Engineer: How does a nanobody grip a largely helical surface where greasy side chains lie among polar and charged ones? Our target is a DUF507 domain-containing protein from unclassified Acidobacteriota, possibly just one domain of it.

Target: MALRREYVRFLSVKVAEELQKQEMIAVPEALDLAEQVFQVMDTEVNLEHRIDDEVRSLLNQYQDQMRQSGASYQEMFKLIKNKLVKERKLVL

Starting nanobody: QVQLQESGGGLVQPGGSLRLSCAASGSIDSIIYMGWYRQPPGKQREWVATIFDNGGINYADSVKGRFAISRDNAKNTVYLQMNDLKPEDTAVYYCNALTLSRSSWGQGTQVTVSS

A model of the two together, with the target as the first chain:
């Protein structure tokens, strides 16, 4: 289950706040760090969304041929996603 | 890109058997499924059988119980064993592979079932 973007931002802020409380960084650095952590984490969360969009695009492109193959949309989604993840060596 | 080479077609009497082969080469790691289609004389191309990357298999109703699809992963080759052949099985048989980027087709092999 992918983290929602709101939770990603919430976690990013909490990390920066804790570092500030422990006097490891100053307030201006904590604000910049929170945004940097958010950008990195948001990129990871959005990766799976982008992959799912690619899978849907493939399913739409070959819809007629895939219907003839006897597999359901959900079965084909899983097959395509697994193959794509393996080919690109992704961790989701 | 995937290249497909069919073989095994020919002339056979009703009730006979043939085994078709389809050797895949190129970017074969991206193959989601392979399968067979056929085009009878003067008719549209029709689906026959599919074998999925995970080993799942589906057949058209018209060939269930008579045809068997299989795959040799070491040779990247898909087979279609055709038994109890009938005149209506006469067609050009095409191998197909669906990959992440495109659908690829072989050149076809002629199967003729005639007395």
């Amino acid at each position: 289950m992918a983290l929602r973007r709101e939770y990603v931002r919430f976690l990013s802020v909490k990390v920066a706040e804790e570092l500030q409380k422990q006097e490891m960084i100053a307030v201006p650095e904590a604000l910049d760090l929170a945004e940097q952590v958010f950008q990195v984490m948001d990129t990871e969360v959005n990766l799976e969304h982008r992959i799912d969009d690619e899978v849907r695009s493939l399913l739409n492109q070959y819809q007629d041929q895939m219907r003839q193959s006897g597999a359901s949309y959900q079965e084909m989604f899983k097959l395509i996603k697994n193959k794509l993840v393996k080919e690109r060596k992704l961790v989701l | 890109q995937v290249q497909l080479q069919e073989s095994g077609g020919g002339l056979v009497q009703p009730g006979g058997s043939l085994r078709l082969s389809c050797a895949a080469s190129g970017s074969i790691d991206s193959i989601i499924y392979m399968g067979w289609y056929r085009q009878p004389p003067g008719k549209q191309r029709e689906w026959v059988a599919t074998i999925f990357d995970n080993g799942g298999i589906n057949y058209a109703d018209s060939v269930k119980g008579r045809f068997a699809i299989s795959r040799d992963n070491a040779k990247n080759t898909v087979y279609l064993q055709m038994n109890d052949l009938k005149p209506e099985d006469t067609a050009v048989y095409y191998c197909n592979a669906l990959t992440l980027s495109r659908s690829s087709w072989g050149q076809g092999t002629q199967v003729t079932v005639s007395s």

Analyst: It has to cover the greasy parts while leaving polar groups with partners or water. All structures and shifts in binding here are computed, and no measurement confirms them. Numbering is sequential along each chain, not by an antibody scheme.

Engineer: What does D29S/N58V/N96L/L98W do to the binder?

Analyst: Predicted affinity falls. V58 in CDR2 and L96 in CDR3 lose the asparagines' hydrogen bonds to the target's S69 backbone and Q65, while W98 trades target M66 for Q65. The lost bonds may matter, but the substitutions aren't separable. The start remains the reference.

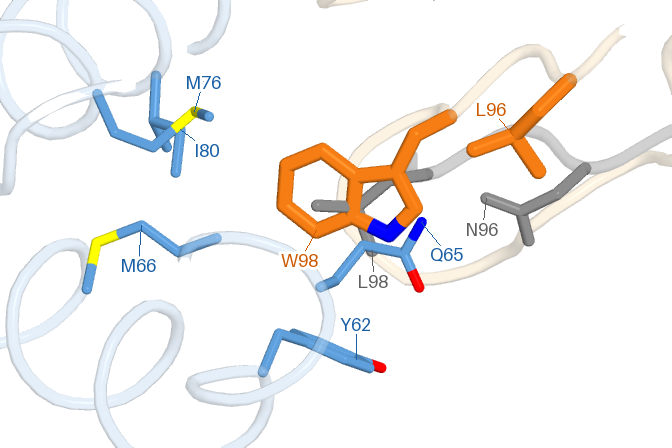
Binder L98W and N96L near target Y62, Q65 and M66, with old side chains gray, new ones orange and target residues blue. Each close-up shows one of several predicted models, with close polar atoms joined by dashes; the text follows the consensus of the predictions, so the two can differ.

Engineer: And Y33N/N54R/L98W/L100V?

Analyst: It is predicted to bind far worse and is dropped. No reliable pose emerges. Shrinking Y33 in CDR1 and L100 in CDR3 might weaken their packing against target M76 and L84, but that is conjecture.

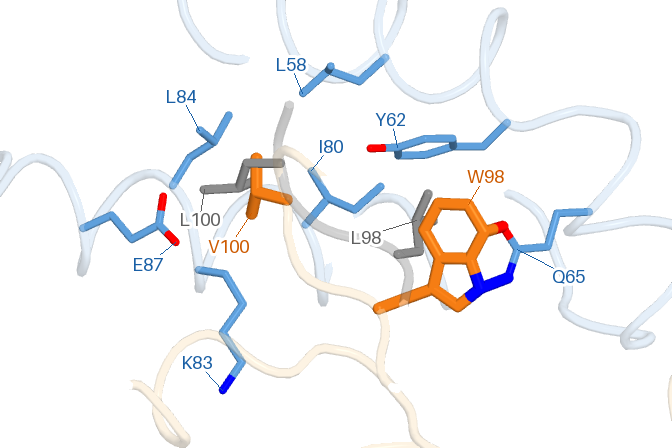
Binder L100V and L98W near target Y62, K83, L84 and E87.

Engineer: What about S101Y alone?

Analyst: It ranks better and becomes the reference. In CDR3, serine's backbone bonded to target Y62; tyrosine instead lies against target E87 and hydrogen-bonds to it. A long ring with a polar tip plausibly suits both glutamate's carbon chain and its carboxylate.

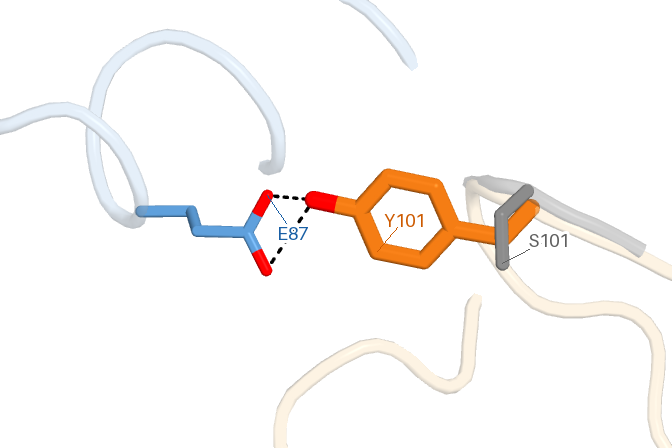
Binder S101Y beside target E87.

Engineer: How does Y33F/T50A/L98E/Y101D fare?

Analyst: Predicted affinity falls sharply, so the reference stands. The pose is uncertain, but the chemistry suggests liabilities: one acid replaces a leucine resting on target Y62 and M66, and another could repel target E87.

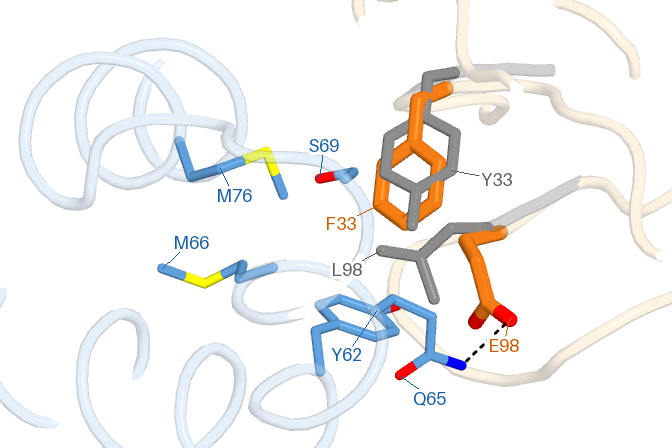
Binder Y33F and L98E near target Y62, Q65, M66 and M76.

Engineer: And I32M, in CDR1?

Analyst: The predicted effect is negative, so isoleucine stays. It sat on target I80; methionine also reaches Y62 and M76. Meanwhile, binder L98 leaves target M66 and binder S103 leaves Y62, so the extra reach may disturb CDR3.

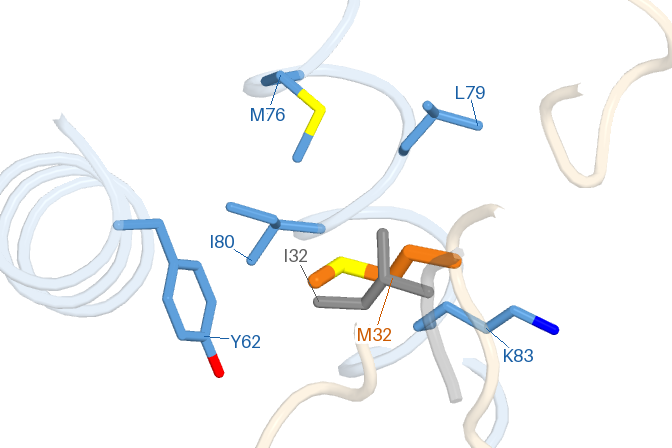
Binder I32M among target Y62, M76 and I80.

Engineer: What happens with T50G/N54M/L98I?

Analyst: It ranks far worse and is set aside. The original residues rested on target S69, L79 and the Y62/M66 pair, respectively. With no trustworthy pose, I can't say which substitution hurts.

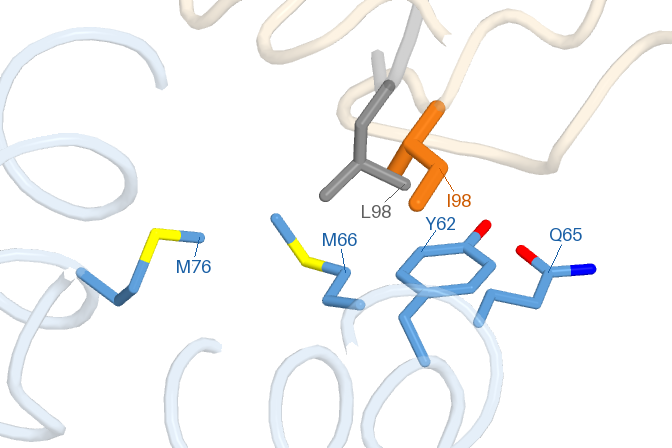
Binder L98I near target Y62, Q65 and M66.

Engineer: What does N54R do on its own?

Analyst: It is expected to reduce affinity, so N54 stays. This CDR2 asparagine sits against target L79, which arginine only grazes. A long, charged side chain seems a poor match for that leucine.

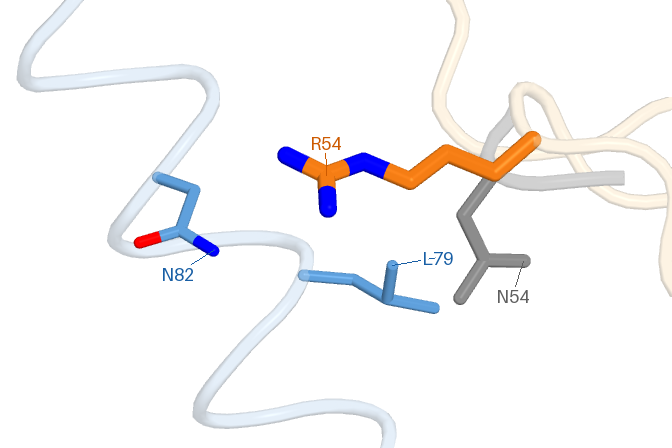
Binder N54R near target L79 and N82.

Engineer: And I28V/F52L/D53A/R102G?

Analyst: Predicted affinity rises, making this the reference. In CDR2, L52 keeps target A71 and L79 but loses M76, and A53 gives up a salt bridge to target K83. V28 has no stable contact, and G102, like the arginine, just brushes target Y62. The contacts don't explain the gain, though that bridge appears dispensable here.

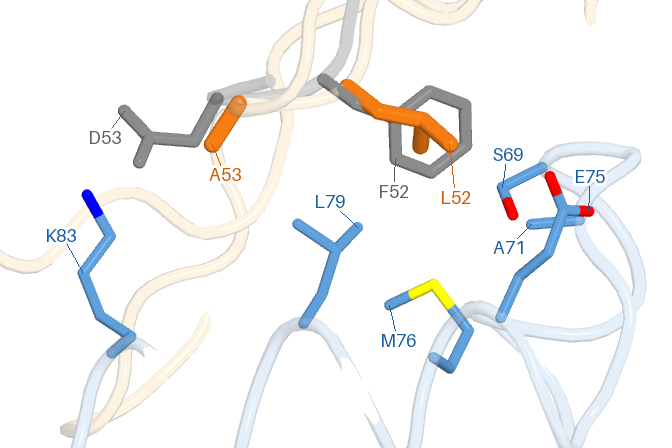
Binder F52L and D53A near target A71, M76, L79 and K83.

Engineer: What of L98D/L100K/Y101H, all in CDR3?

Analyst: It is predicted to bind much worse and isn't kept. No pose is dependable. Charges replace the leucines covering target Y62, M66 and L84, and burying charge there would probably be costly.

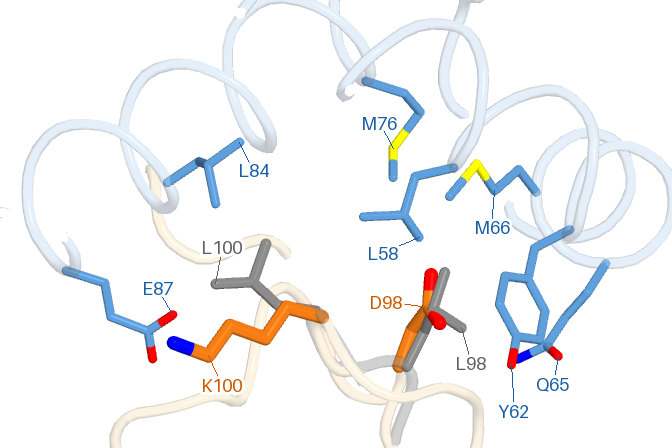
Binder L100K and L98D near target Y62, M66 and L84, with the variant laid onto the earlier design's pose.

Engineer: And M34V?

Analyst: Predicted affinity is essentially unchanged, and M34 stays. Neither side chain at this CDR1 position makes lasting contact with the target, which may be why.

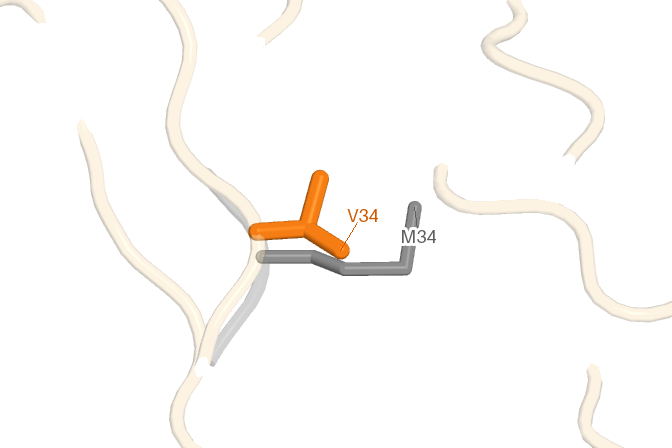
Binder M34V, with no target residue close enough to draw.

Engineer: How about Y33R/L52N/N54Q/L98F?

Analyst: The combination ranks worse, leaving the reference in place. R33 bonds to target S69 instead of Q65, N52 bonds to E75, Q54 keeps L79, and F98 swaps M66 for M76. Binder T50 and N58 lose their packing on target S69 and G70, so the new bonds may come at the expense of fit.

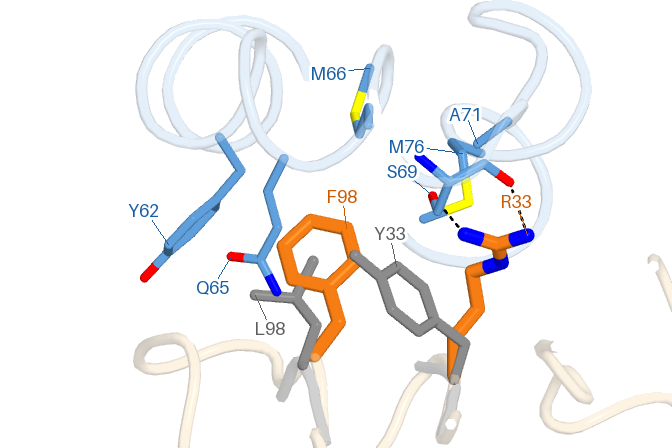
Binder Y33R and L98F near target Y62, Q65, S69 and M76.

Engineer: What does D29N/T99I/Y101Q give?

Analyst: The predicted effect is strongly negative, and it is discarded. The pose shifts, and none of the new residues holds the target steadily. Gone are D29's backbone bond to target K83 and Y101's grip on E87, along with bonds to target Q65. The damage can't be assigned to one substitution.

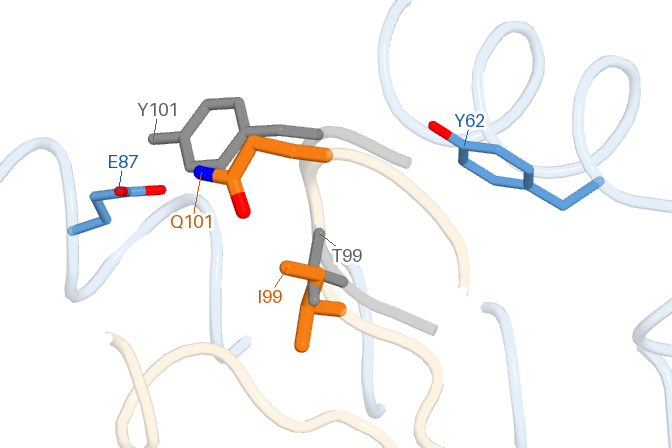
Binder Y101Q and T99I near target Y62 and E87.

Engineer: And S103I, in CDR3?

Analyst: It ranks about the same, so serine stays. Isoleucine keeps target Y62 and packs against Q65 instead of bonding to it; binder Y33 and N96 also lose bonds to Q65. Packing may offset those losses.

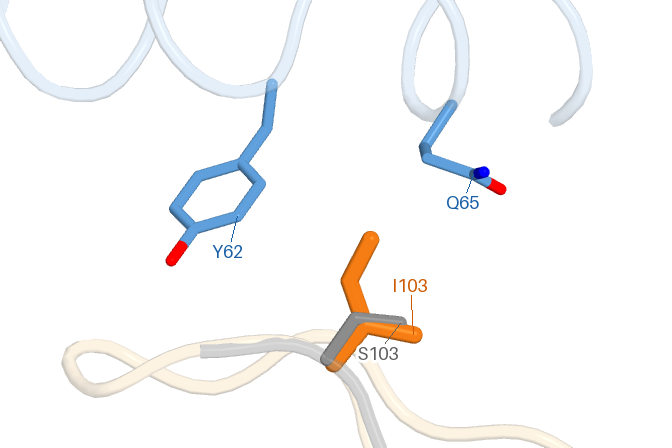
Binder S103I beside target Y62 and Q65.

Engineer: What about T50I, in CDR2?

Analyst: Predicted affinity drops, and T50 is retained. Both side chains rest on target S69, but binder L100 loses target E87. Extra bulk might nudge the binder, though the local contacts offer no clear explanation.

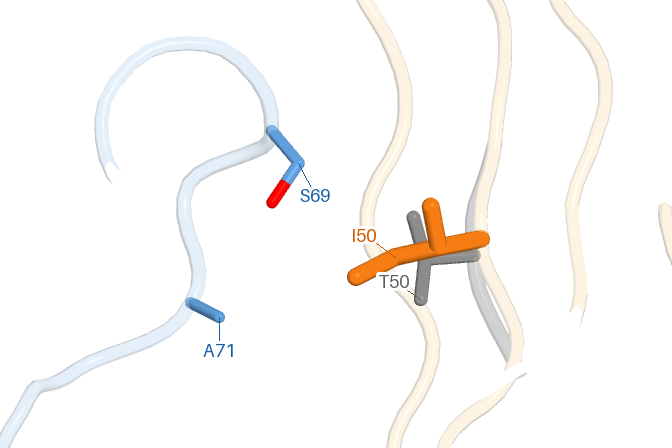
Binder T50I near target S69 and A71.

Engineer: And S30T/Y33S/G56R?

Analyst: This step is expected to enhance affinity and becomes the reference. In CDR2, glycine had no steady contact, whereas R56 lies along target G70, A71 and E75, forming a salt bridge with E75. S33 surrenders tyrosine's contacts with target Q65, S69 and M76, while T30 only skims K83 and E87. Framework Y37 gains a bond to target Q68. Arginine is a plausible contributor, but it isn't tested alone.

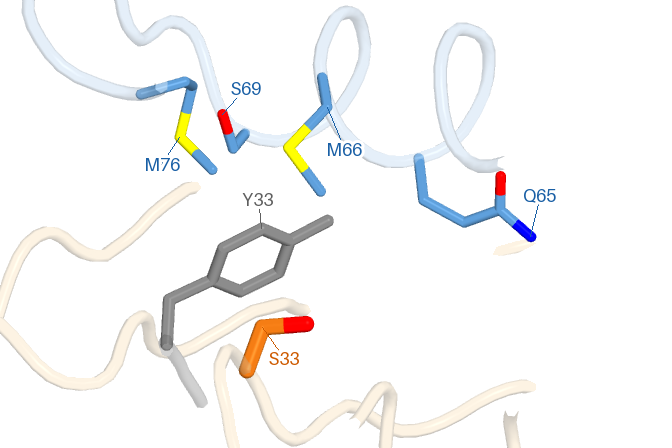
Binder Y33S near target Q65, S69 and M76.

Engineer: What does L100Y do?

Analyst: It ranks much worse, so leucine stays. Tyrosine keeps leucine's packing on target K83, L84 and E87 and adds a bond to K83's backbone. However, binder I32, T99 and G102 lose their contacts with target Y62, suggesting that the larger ring displaces CDR3.

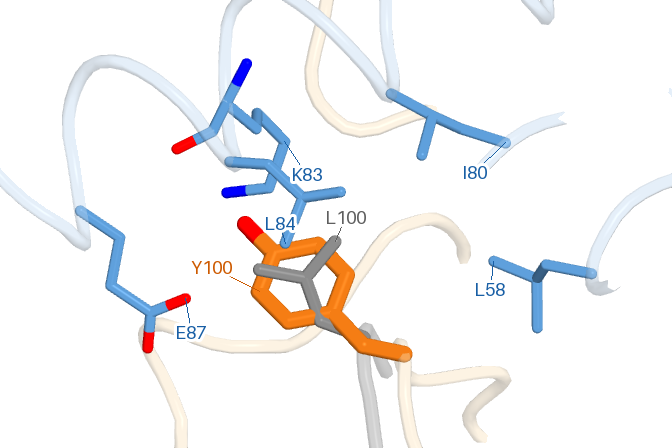
Binder L100Y beside target K83, L84 and E87.

Engineer: Which design comes out best?

Analyst: The one carrying I28V/S30T/Y33S/F52L/D53A/G56R/S101Y/R102G, which is predicted to bind far better than the start, with a confidently modelled interface.

Final nanobody: QVQLQESGGGLVQPGGSLRLSCAASGSVDTIISMGWYRQPPGKQREWVATILANGRINYADSVKGRFAISRDNAKNTVYLQMNDLKPEDTAVYYCNALTLYGSSWGQGTQVTVSS

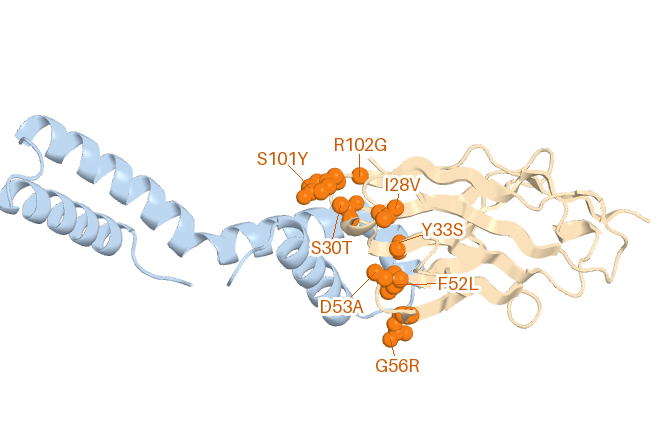
The final complex, with the target pale blue, the binder pale orange and side chains that differ from the start as orange spheres.

Engineer: So what does this target want from a binder?

Analyst: The predictions favor medium-sized aliphatic side chains on its helices: binder I32 on target Y62 and I80, L52 on M76 and L79, L98 on Y62, and L100 on L84. Every variant replacing L98 ranks worse, though always with other substitutions present.

Around these, they favor binder Y101 against target E87, bonding to R88 in the final model, and compact T50 and N54 at target S69 and L79. Binder R56 pairs with target E75, although its own share of the predicted gain is unknown. Backbone bonds from binder T99 and G102 hold target Y62, and D29's holds K83.

They disfavor methionine at 32, isoleucine at 50, arginine at 54, tyrosine at 100 and, less certainly, charges at 98 or 100. An added contact seems a poor bargain when it unseats its neighbors.